The target is a type II toxin-antitoxin system RelE/ParE family toxin from Rhodospirillaceae.

Target sequence: MNVRWTRRAEADLTDQCDHIAKEDPALAARIGADIFATVEGLSDFPFRGRAGRVDGTRELVLAGLPWIAVYAVTDSTVIILRLLHGAQTYPGEEA

Starting binder sequence: SKAIRTIQRIFASMLKPLLEVAENAGNGEEEEAVEQRIQIVLRLHRRFLRFAREQAREEQRREEQQ

A model of the two together, with the target as the first chain:
């Protein structure tokens, strides 16, 4: 299946990585790569995540990390909607 | 610097599988999806290199003050 990111999901990723990179850019790169690779795996296993708190979404807890990927699955595409740190408020207050 | 070399190695490993997906894309939808992910990776690479360069400058300033 295809994987796509919304603009909001990409911003979530960069914001999470920036918090780490201010102190340790190489660590930020390693963690960002782990997040990205885990999300890429949804192309093979789109239903690996749990049914999400918001109807029509799924949630994947990123193993060993305090992050959750929120995504939707269409016929051909996994759409990454958000990347949330465990302390962040959810579901999407941006409504 | 060591951080810069580490970042470069990490991003090469992220890009390699995406480039393979791009070579094997069978239609325009697949091509567009993988191109987006490639561009995300390239933008992250530029961001992390920027932070690493600033870290190196800060370390040099601290060493000069000691």
């Amino acid at each position: 299946m295809n994987v796509r990111w919304t603009r909001r999901a990409e911003a979530d990723l960069t914001d999470q990585c920036d918090h780490i990179a201010k102190e340790d850019p190489a660590l930020a790169a390693r963690i960002g790569a782990d997040i990205f690779a885990t999300v890429e795996g949804l192309s093979d296993f789109p239903f690996r995540g749990r049914a999400g708190r918001v109807d029509g979404t799924r949630e994947l807890v990123l193993a060993g990390l305090p992050w959750i990927a929120v995504y939707a699955v269409t016929d051909s595409t996994v759409i990454i909607l958000r990347l949330l740190h465990g302390a962040q408020t959810y579901p999407g207050e941006e409504a | 610097s060591k951080a810069i070399r580490t970042i470069q190695r990490i991003f090469a490993s992220m890009l390699k599988p995406l480039l393979e997906v791009a070579e094997n894309a069978g239609n325009g939808e697949e091509e567009e999806a993988v191109e987006q992910r490639i561009q995300i990776v390239l933008r992250l690479h530029r961001r992390f290199l920027r932070f690493a360069r600033e870290q190196a400058r800060e370390e040099q300033r601290r060493e000069e003050q000691q």

All structures and outcomes described here are predictions from computer models, and none has been checked by experiment.

The first variant combines R37V, L44A and R47K in the binder's second helix and is predicted to be severely damaging. In the starting design, binder Arg37 lies against the target's Val3, Trp5 and Phe36, hydrogen-bonds to the Val3 backbone and forms a salt bridge with Glu40. Binder Leu44 covers target Leu13 and Thr14, while Arg47 pairs with target Asp18. Valine and alanine offer less surface, and lysine keeps the charge with less reach. The variant cannot be placed reliably on the target, and the loss cannot be assigned to any one substitution.

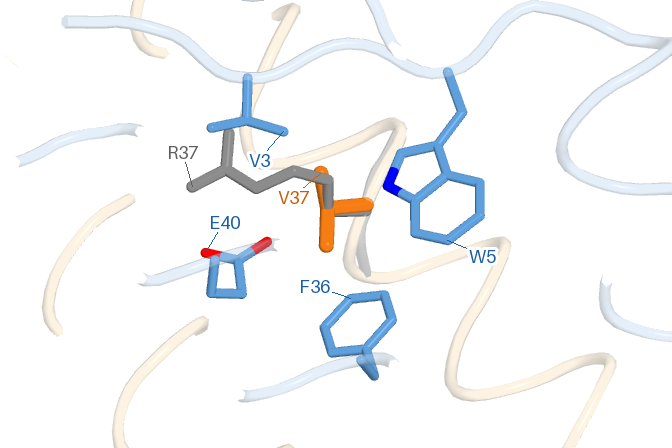
R37V laid onto the earlier design's pose near target Val3, Trp5, Phe36 and Glu40, with the old side chain gray, the new one orange and target residues blue. Throughout, dashed lines are the polar contacts of just the one model drawn; the description keeps to bonds found in a majority of the models.

F48K alone is also predicted to be strongly damaging. Binder Phe48 sits on a nonpolar patch formed by the target's Cys17, Ala28 and Ala29. Lysine still reaches these residues and even gains a salt bridge with Asp18, while binder Arg37 loses its backbone hydrogen bond. The new ion pair probably cannot repay the cost of bringing a charge into such greasy surroundings.

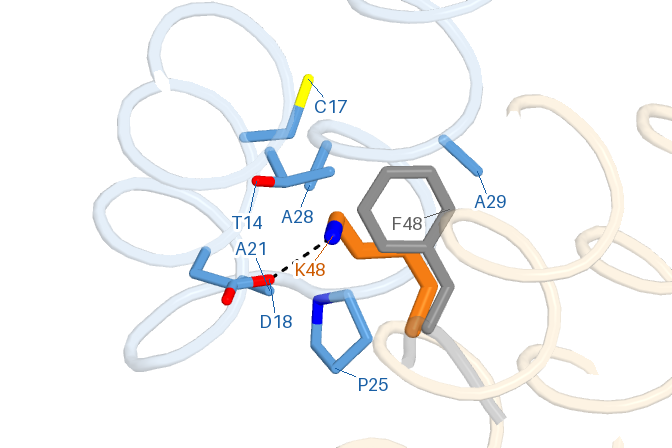
F48K beside target Cys17, Asp18, Ala21, Ala28 and Ala29.

The substitution R37I is predicted to be tolerated. Isoleucine gives up arginine's polar bonds and its contact with target Trp5, but stays against Val3 and Phe36, and binder Leu44 now reaches Phe36 too. Nonpolar contact here seems able to make up for the salt bridge. With nothing gained overall, the starting sequence remains the working design.

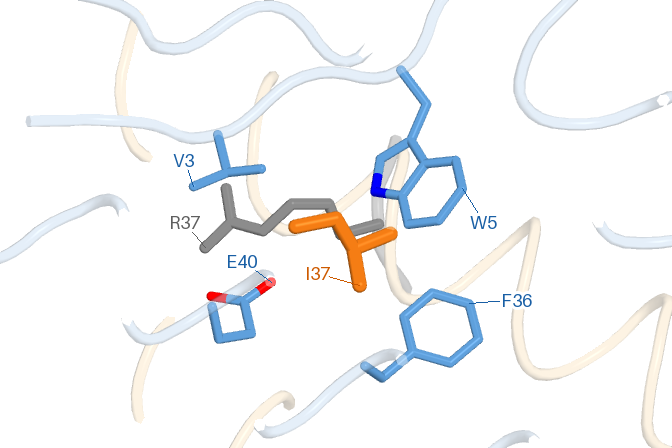
R37I with target Val3, Trp5, Phe36 and Glu40.

Together, A33S, F51R and Q55M are predicted to be advantageous. Binder Ser33 keeps alanine's contact with target Asn2 and adds a hydrogen bond to the Val3 backbone, which Arg37 stops making. Phe51 lay across target Asp18, Ala21, Lys22 and Pro25; arginine retains the latter pair and hydrogen-bonds to the Lys22 backbone. Met55 trades glutamine's bond to the target's Glu23 backbone for close contact with Glu23, while staying on Pro25. Any of these could drive the gain, and all three enter the working design.

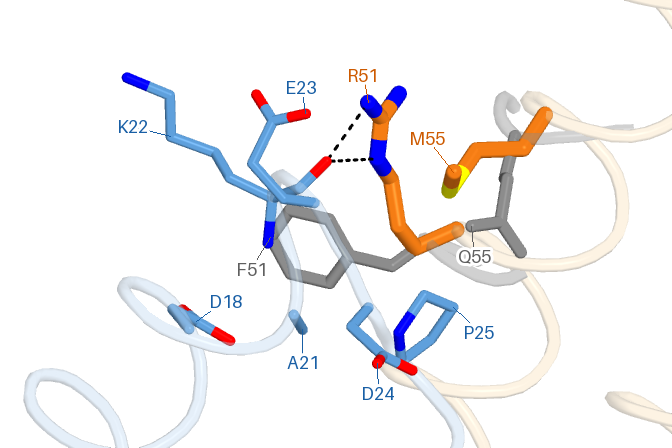
F51R and Q55M near target Asp18, Ala21, Lys22, Glu23 and Pro25.

Heavy damage is predicted for the combination R37Y, V41Y and A52G. Binder Arg37 and Val41 both touch target Phe36, and Ala52 rests on Pro25. No dependable binding arrangement emerges for the variant. Two tyrosines may crowd Phe36, and glycine both removes a side chain and tends to loosen a helix, but these remain guesses.

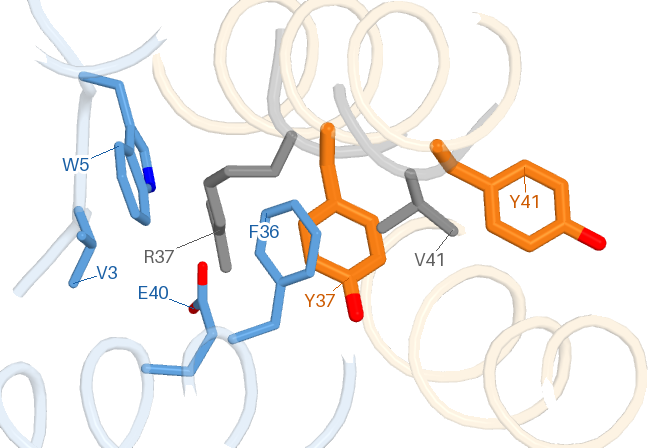
R37Y and V41Y around target Val3, Trp5, Phe36 and Glu40.

A variant carrying I7M, F48L and A52S is predicted to be tolerated, leaving the working design as it is. In the binder's first helix, Met7 keeps isoleucine's contact with target Pro25 and exchanges Ala26 for Ala29. Leu48 covers target Cys17, Ala28 and Ala29, though no longer Ala21, and Ser52 stays on Pro25. Binder Arg51 shifts to pair with target Asp18. The nonpolar patch appears not to need an aromatic ring.

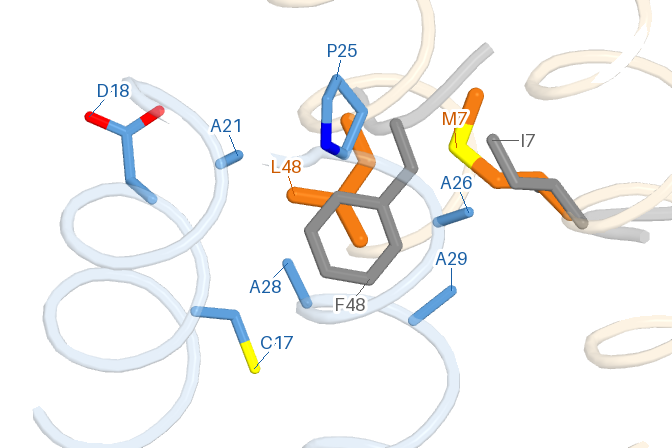
F48L and I7M with target Cys17, Pro25, Ala26, Ala28 and Ala29.

I10L, R37F and R51W together are predicted to be highly damaging. Binder Leu10 touches target Ala29 and Arg30 just as isoleucine does. Phe37 lies against target Trp5, Phe36 and Glu40, without the salt bridge or the Val3 contact, and Trp51 hydrogen-bonds to target Asp18. Elsewhere, binder Leu18 leaves Phe36 and Ser33 loses its bond to Val3. The rings may disturb neighboring contacts, although neither is tested alone.

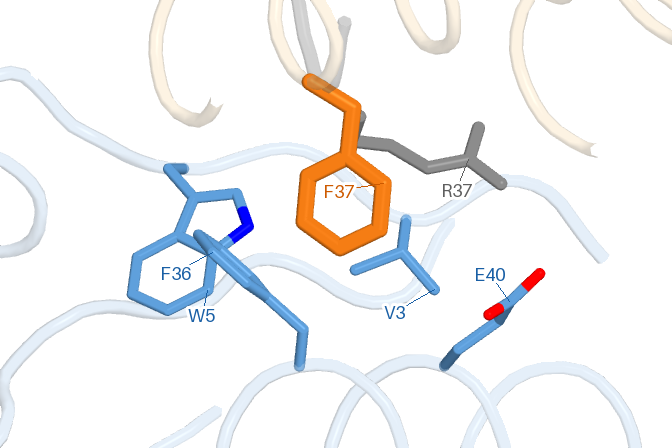
R37F among target Val3, Trp5, Phe36 and Glu40.

E29D is predicted to be tolerated, with no real change. Binder Glu29 hydrogen-bonds to Ser76 in a target loop, whereas the shorter aspartate only grazes Asn2 and Arg4. That bond evidently contributes little, and the working design keeps glutamate.

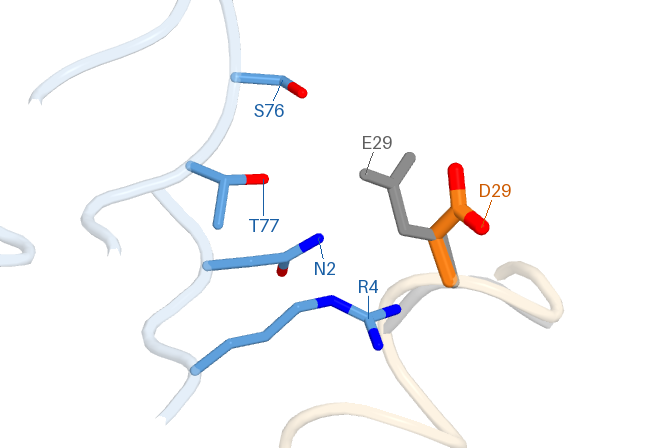
E29D near target Asn2, Arg4, Ser76 and Thr77.

The single substitution F48I is predicted to be advantageous and joins the working design. Isoleucine stays on target Ala28 and Ala29, leaves Cys17 and Ala21, and picks up Pro25. Its binder neighbors adjust: Leu44 reaches Cys17, Ile7 reaches Ala29, and Arg51 swaps its bond to the Lys22 backbone for a salt bridge with Asp18. A compact, branched side chain may let the helices settle better. Similar adjustments accompany lysine and leucine at this position without a gain, so isoleucine's own shape and nonpolar character probably matter.

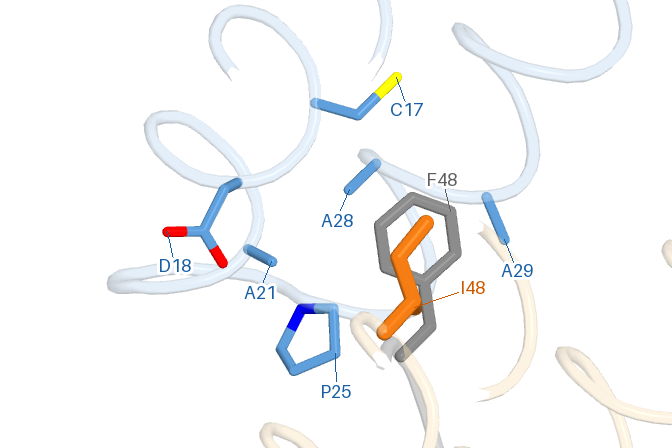
F48I with target Cys17, Ala21, Pro25, Ala28 and Ala29.

Shortening an amide with Q36N is predicted to be tolerated, but is not carried forward. Like glutamine, binder Asn36 hydrogen-bonds to the target's Trp5 backbone, though it leans on Arg4 instead of Trp5. Binder Glu29 also gains bonds to target Ser76 and Thr77. Either amide seems able to serve the edge of this strand.

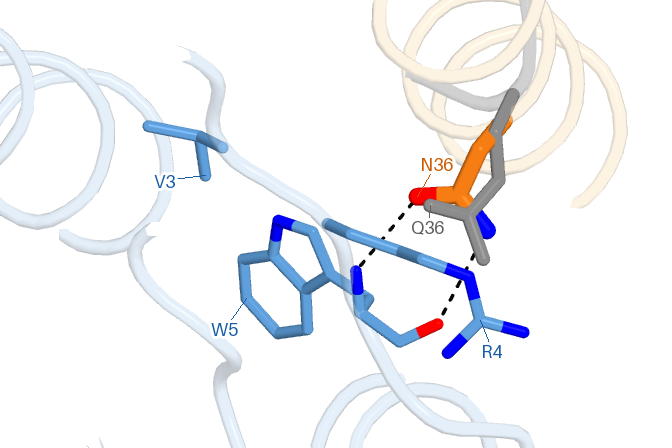
Q36N beside target Val3, Arg4 and Trp5.

The set R37Y, R43K and M55W is predicted to be severely damaging. The working design has salt bridges from Arg37 to target Glu40 and from Arg43 to target Glu10, with Met55 against target Glu23 and Pro25. The variant's position on the target is uncertain, so its contacts offer no explanation. Lysine preserves the charge, but the set again includes a ring at position 37.

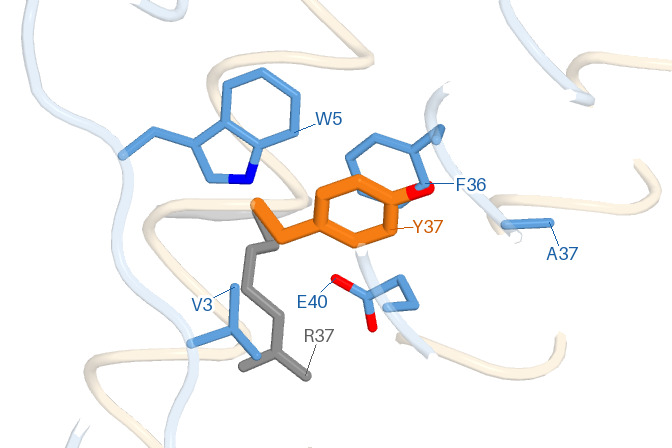
R37Y laid onto the earlier design's pose, near target Val3, Trp5, Phe36 and Glu40.

For E29K, E30R and L44E, the prediction is again strongly damaging, with no trustworthy model of the complex. Binder Glu29 and Glu30 only brush the target near Asn2, whereas Leu44 nestles against Leu13, Thr14 and Cys17. Placing a carboxylate on that largely nonpolar surface is the likeliest problem, though the two charge reversals could contribute.

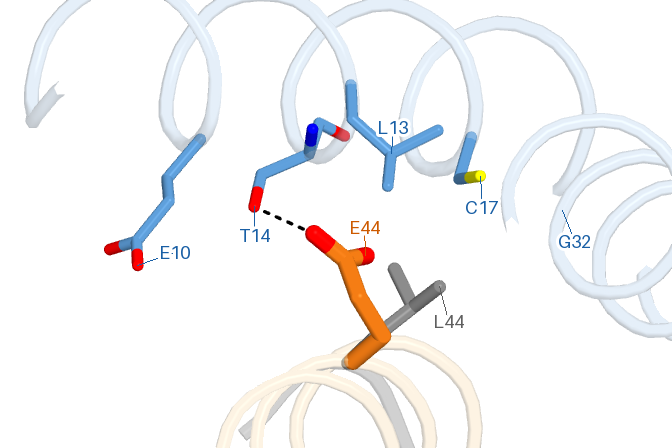
L44E near target Glu10, Leu13, Thr14 and Cys17.

Replacing three arginines through R43H, R47Q and R51E is predicted to be very damaging. Binder Arg43 pairs with target Glu10, and both Arg47 and Arg51 pair with Asp18. Glutamate at 51 might relieve arginine's repulsion with target Lys22, but it would face Asp18, while glutamine and mostly neutral histidine cannot supply the missing charge. The variant finds no convincing placement, which suggests that these arginines matter as a group.

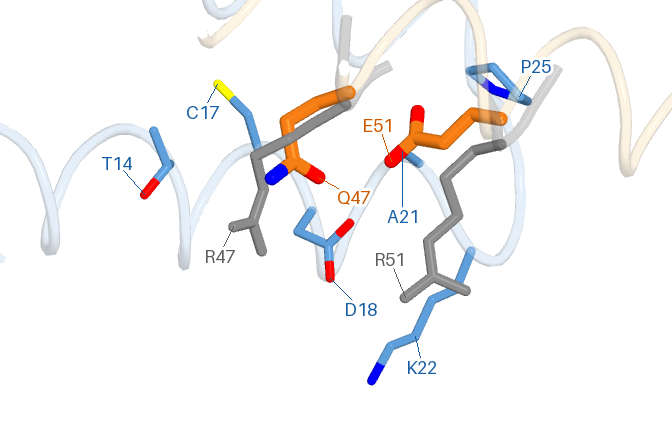
R51E and R47Q laid onto the earlier design's pose, near target Thr14, Asp18, Ala21 and Lys22.

I7M, R37W and R47W are predicted to be highly damaging in combination, and leave the binding geometry unresolved. Binder Ile7 touches target Pro25, Ala26 and Ala29, and methionine there was part of a tolerated variant. Suspicion therefore falls on the tryptophans, which add bulk while removing the salt bridges to target Glu40 and Asp18.

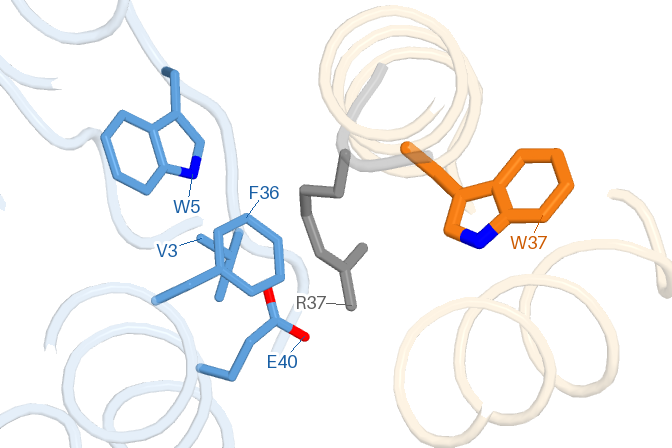
R37W laid onto the earlier design's pose, with target Val3, Trp5, Phe36 and Glu40.

A52W is predicted to be tolerated. Tryptophan touches target Pro25 just as alanine does, while binder Ile7 loses target Ala29 and Leu44 loses Leu13. There appears to be room for bulk here but no reward for it, so the working design retains alanine.

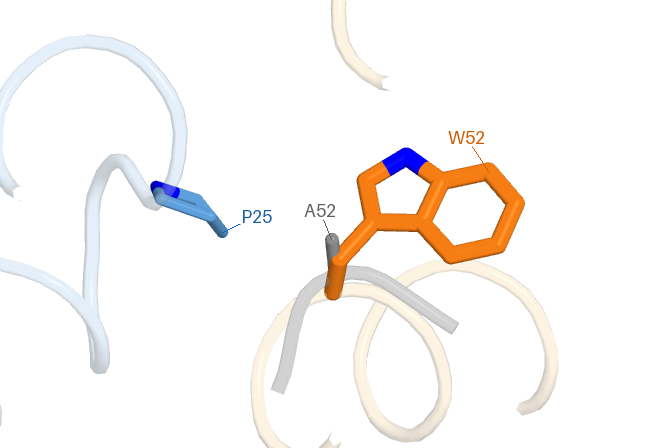
A52W against target Pro25.

E30K, R37N and I40L together are predicted to be damaging, plainly though not severely. Binder Lys30 makes no lasting contact where glutamate skimmed target Asn2. Asn37 touches target Phe36 and hydrogen-bonds to Glu40 and the Val3 backbone, but lacks the salt bridge and the nonpolar contact with Val3. Leu40 keeps isoleucine's contacts with target Trp5 and Glu10 and adds Leu13, while binder Leu44 loses Leu13 and Gln36 no longer rests on Trp5. Poorer nonpolar packing may outweigh the new hydrogen bonds.

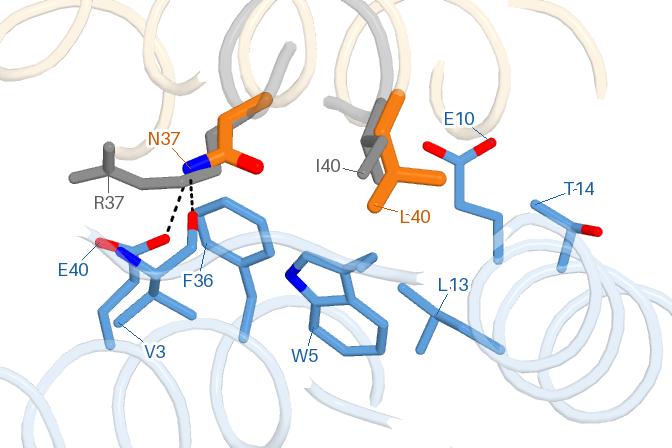
R37N and I40L with target Val3, Trp5, Glu10, Leu13, Phe36 and Glu40.

The best design overall carries A33S, F48I, F51R and Q55M. It is predicted to improve on the starting binder, and its interface is modelled with confidence.

Final binder sequence: SKAIRTIQRIFASMLKPLLEVAENAGNGEEEESVEQRIQIVLRLHRRILRRAREMAREEQRREEQQ

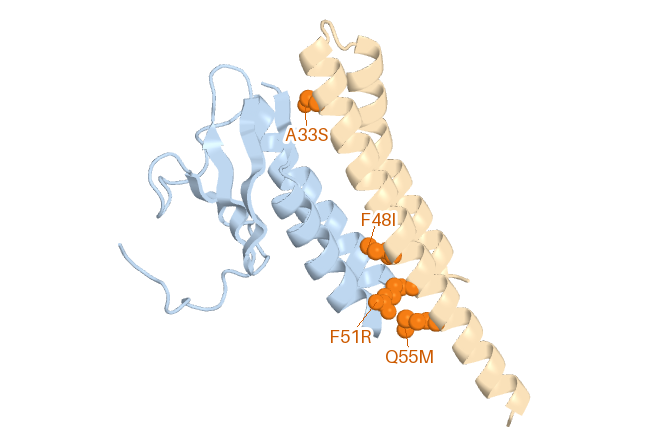
The final complex, with the target pale blue, the binder pale orange and side chains that differ from the start as orange spheres.

The predictions favor a nonpolar core on this target. Binder position 48 does best with isoleucine over target Pro25, Ala28 and Ala29, and Leu44 covers target Leu13, Thr14 and Cys17. Binder Ile7, Ile10 and Phe11 gather around target Ala29, Met14, Leu18 and Val41 meet target Phe36, and Ile40 rests on target Trp5. Charge is best avoided at 48, and probably at 44.

Around that core, the models favor keeping arginines at binder positions 43, 47 and 51 opposite target Glu10 and Asp18, and hydrogen-bonding side chains at 33 and 36 along the target backbone at Val3 and Trp5. Position 37 accepts arginine or isoleucine against target Val3 and Phe36. Every variant with an aromatic ring there fares much worse, although each carries other substitutions too. Positions 29 and 52 look more forgiving, and neither rewards the single changes tried.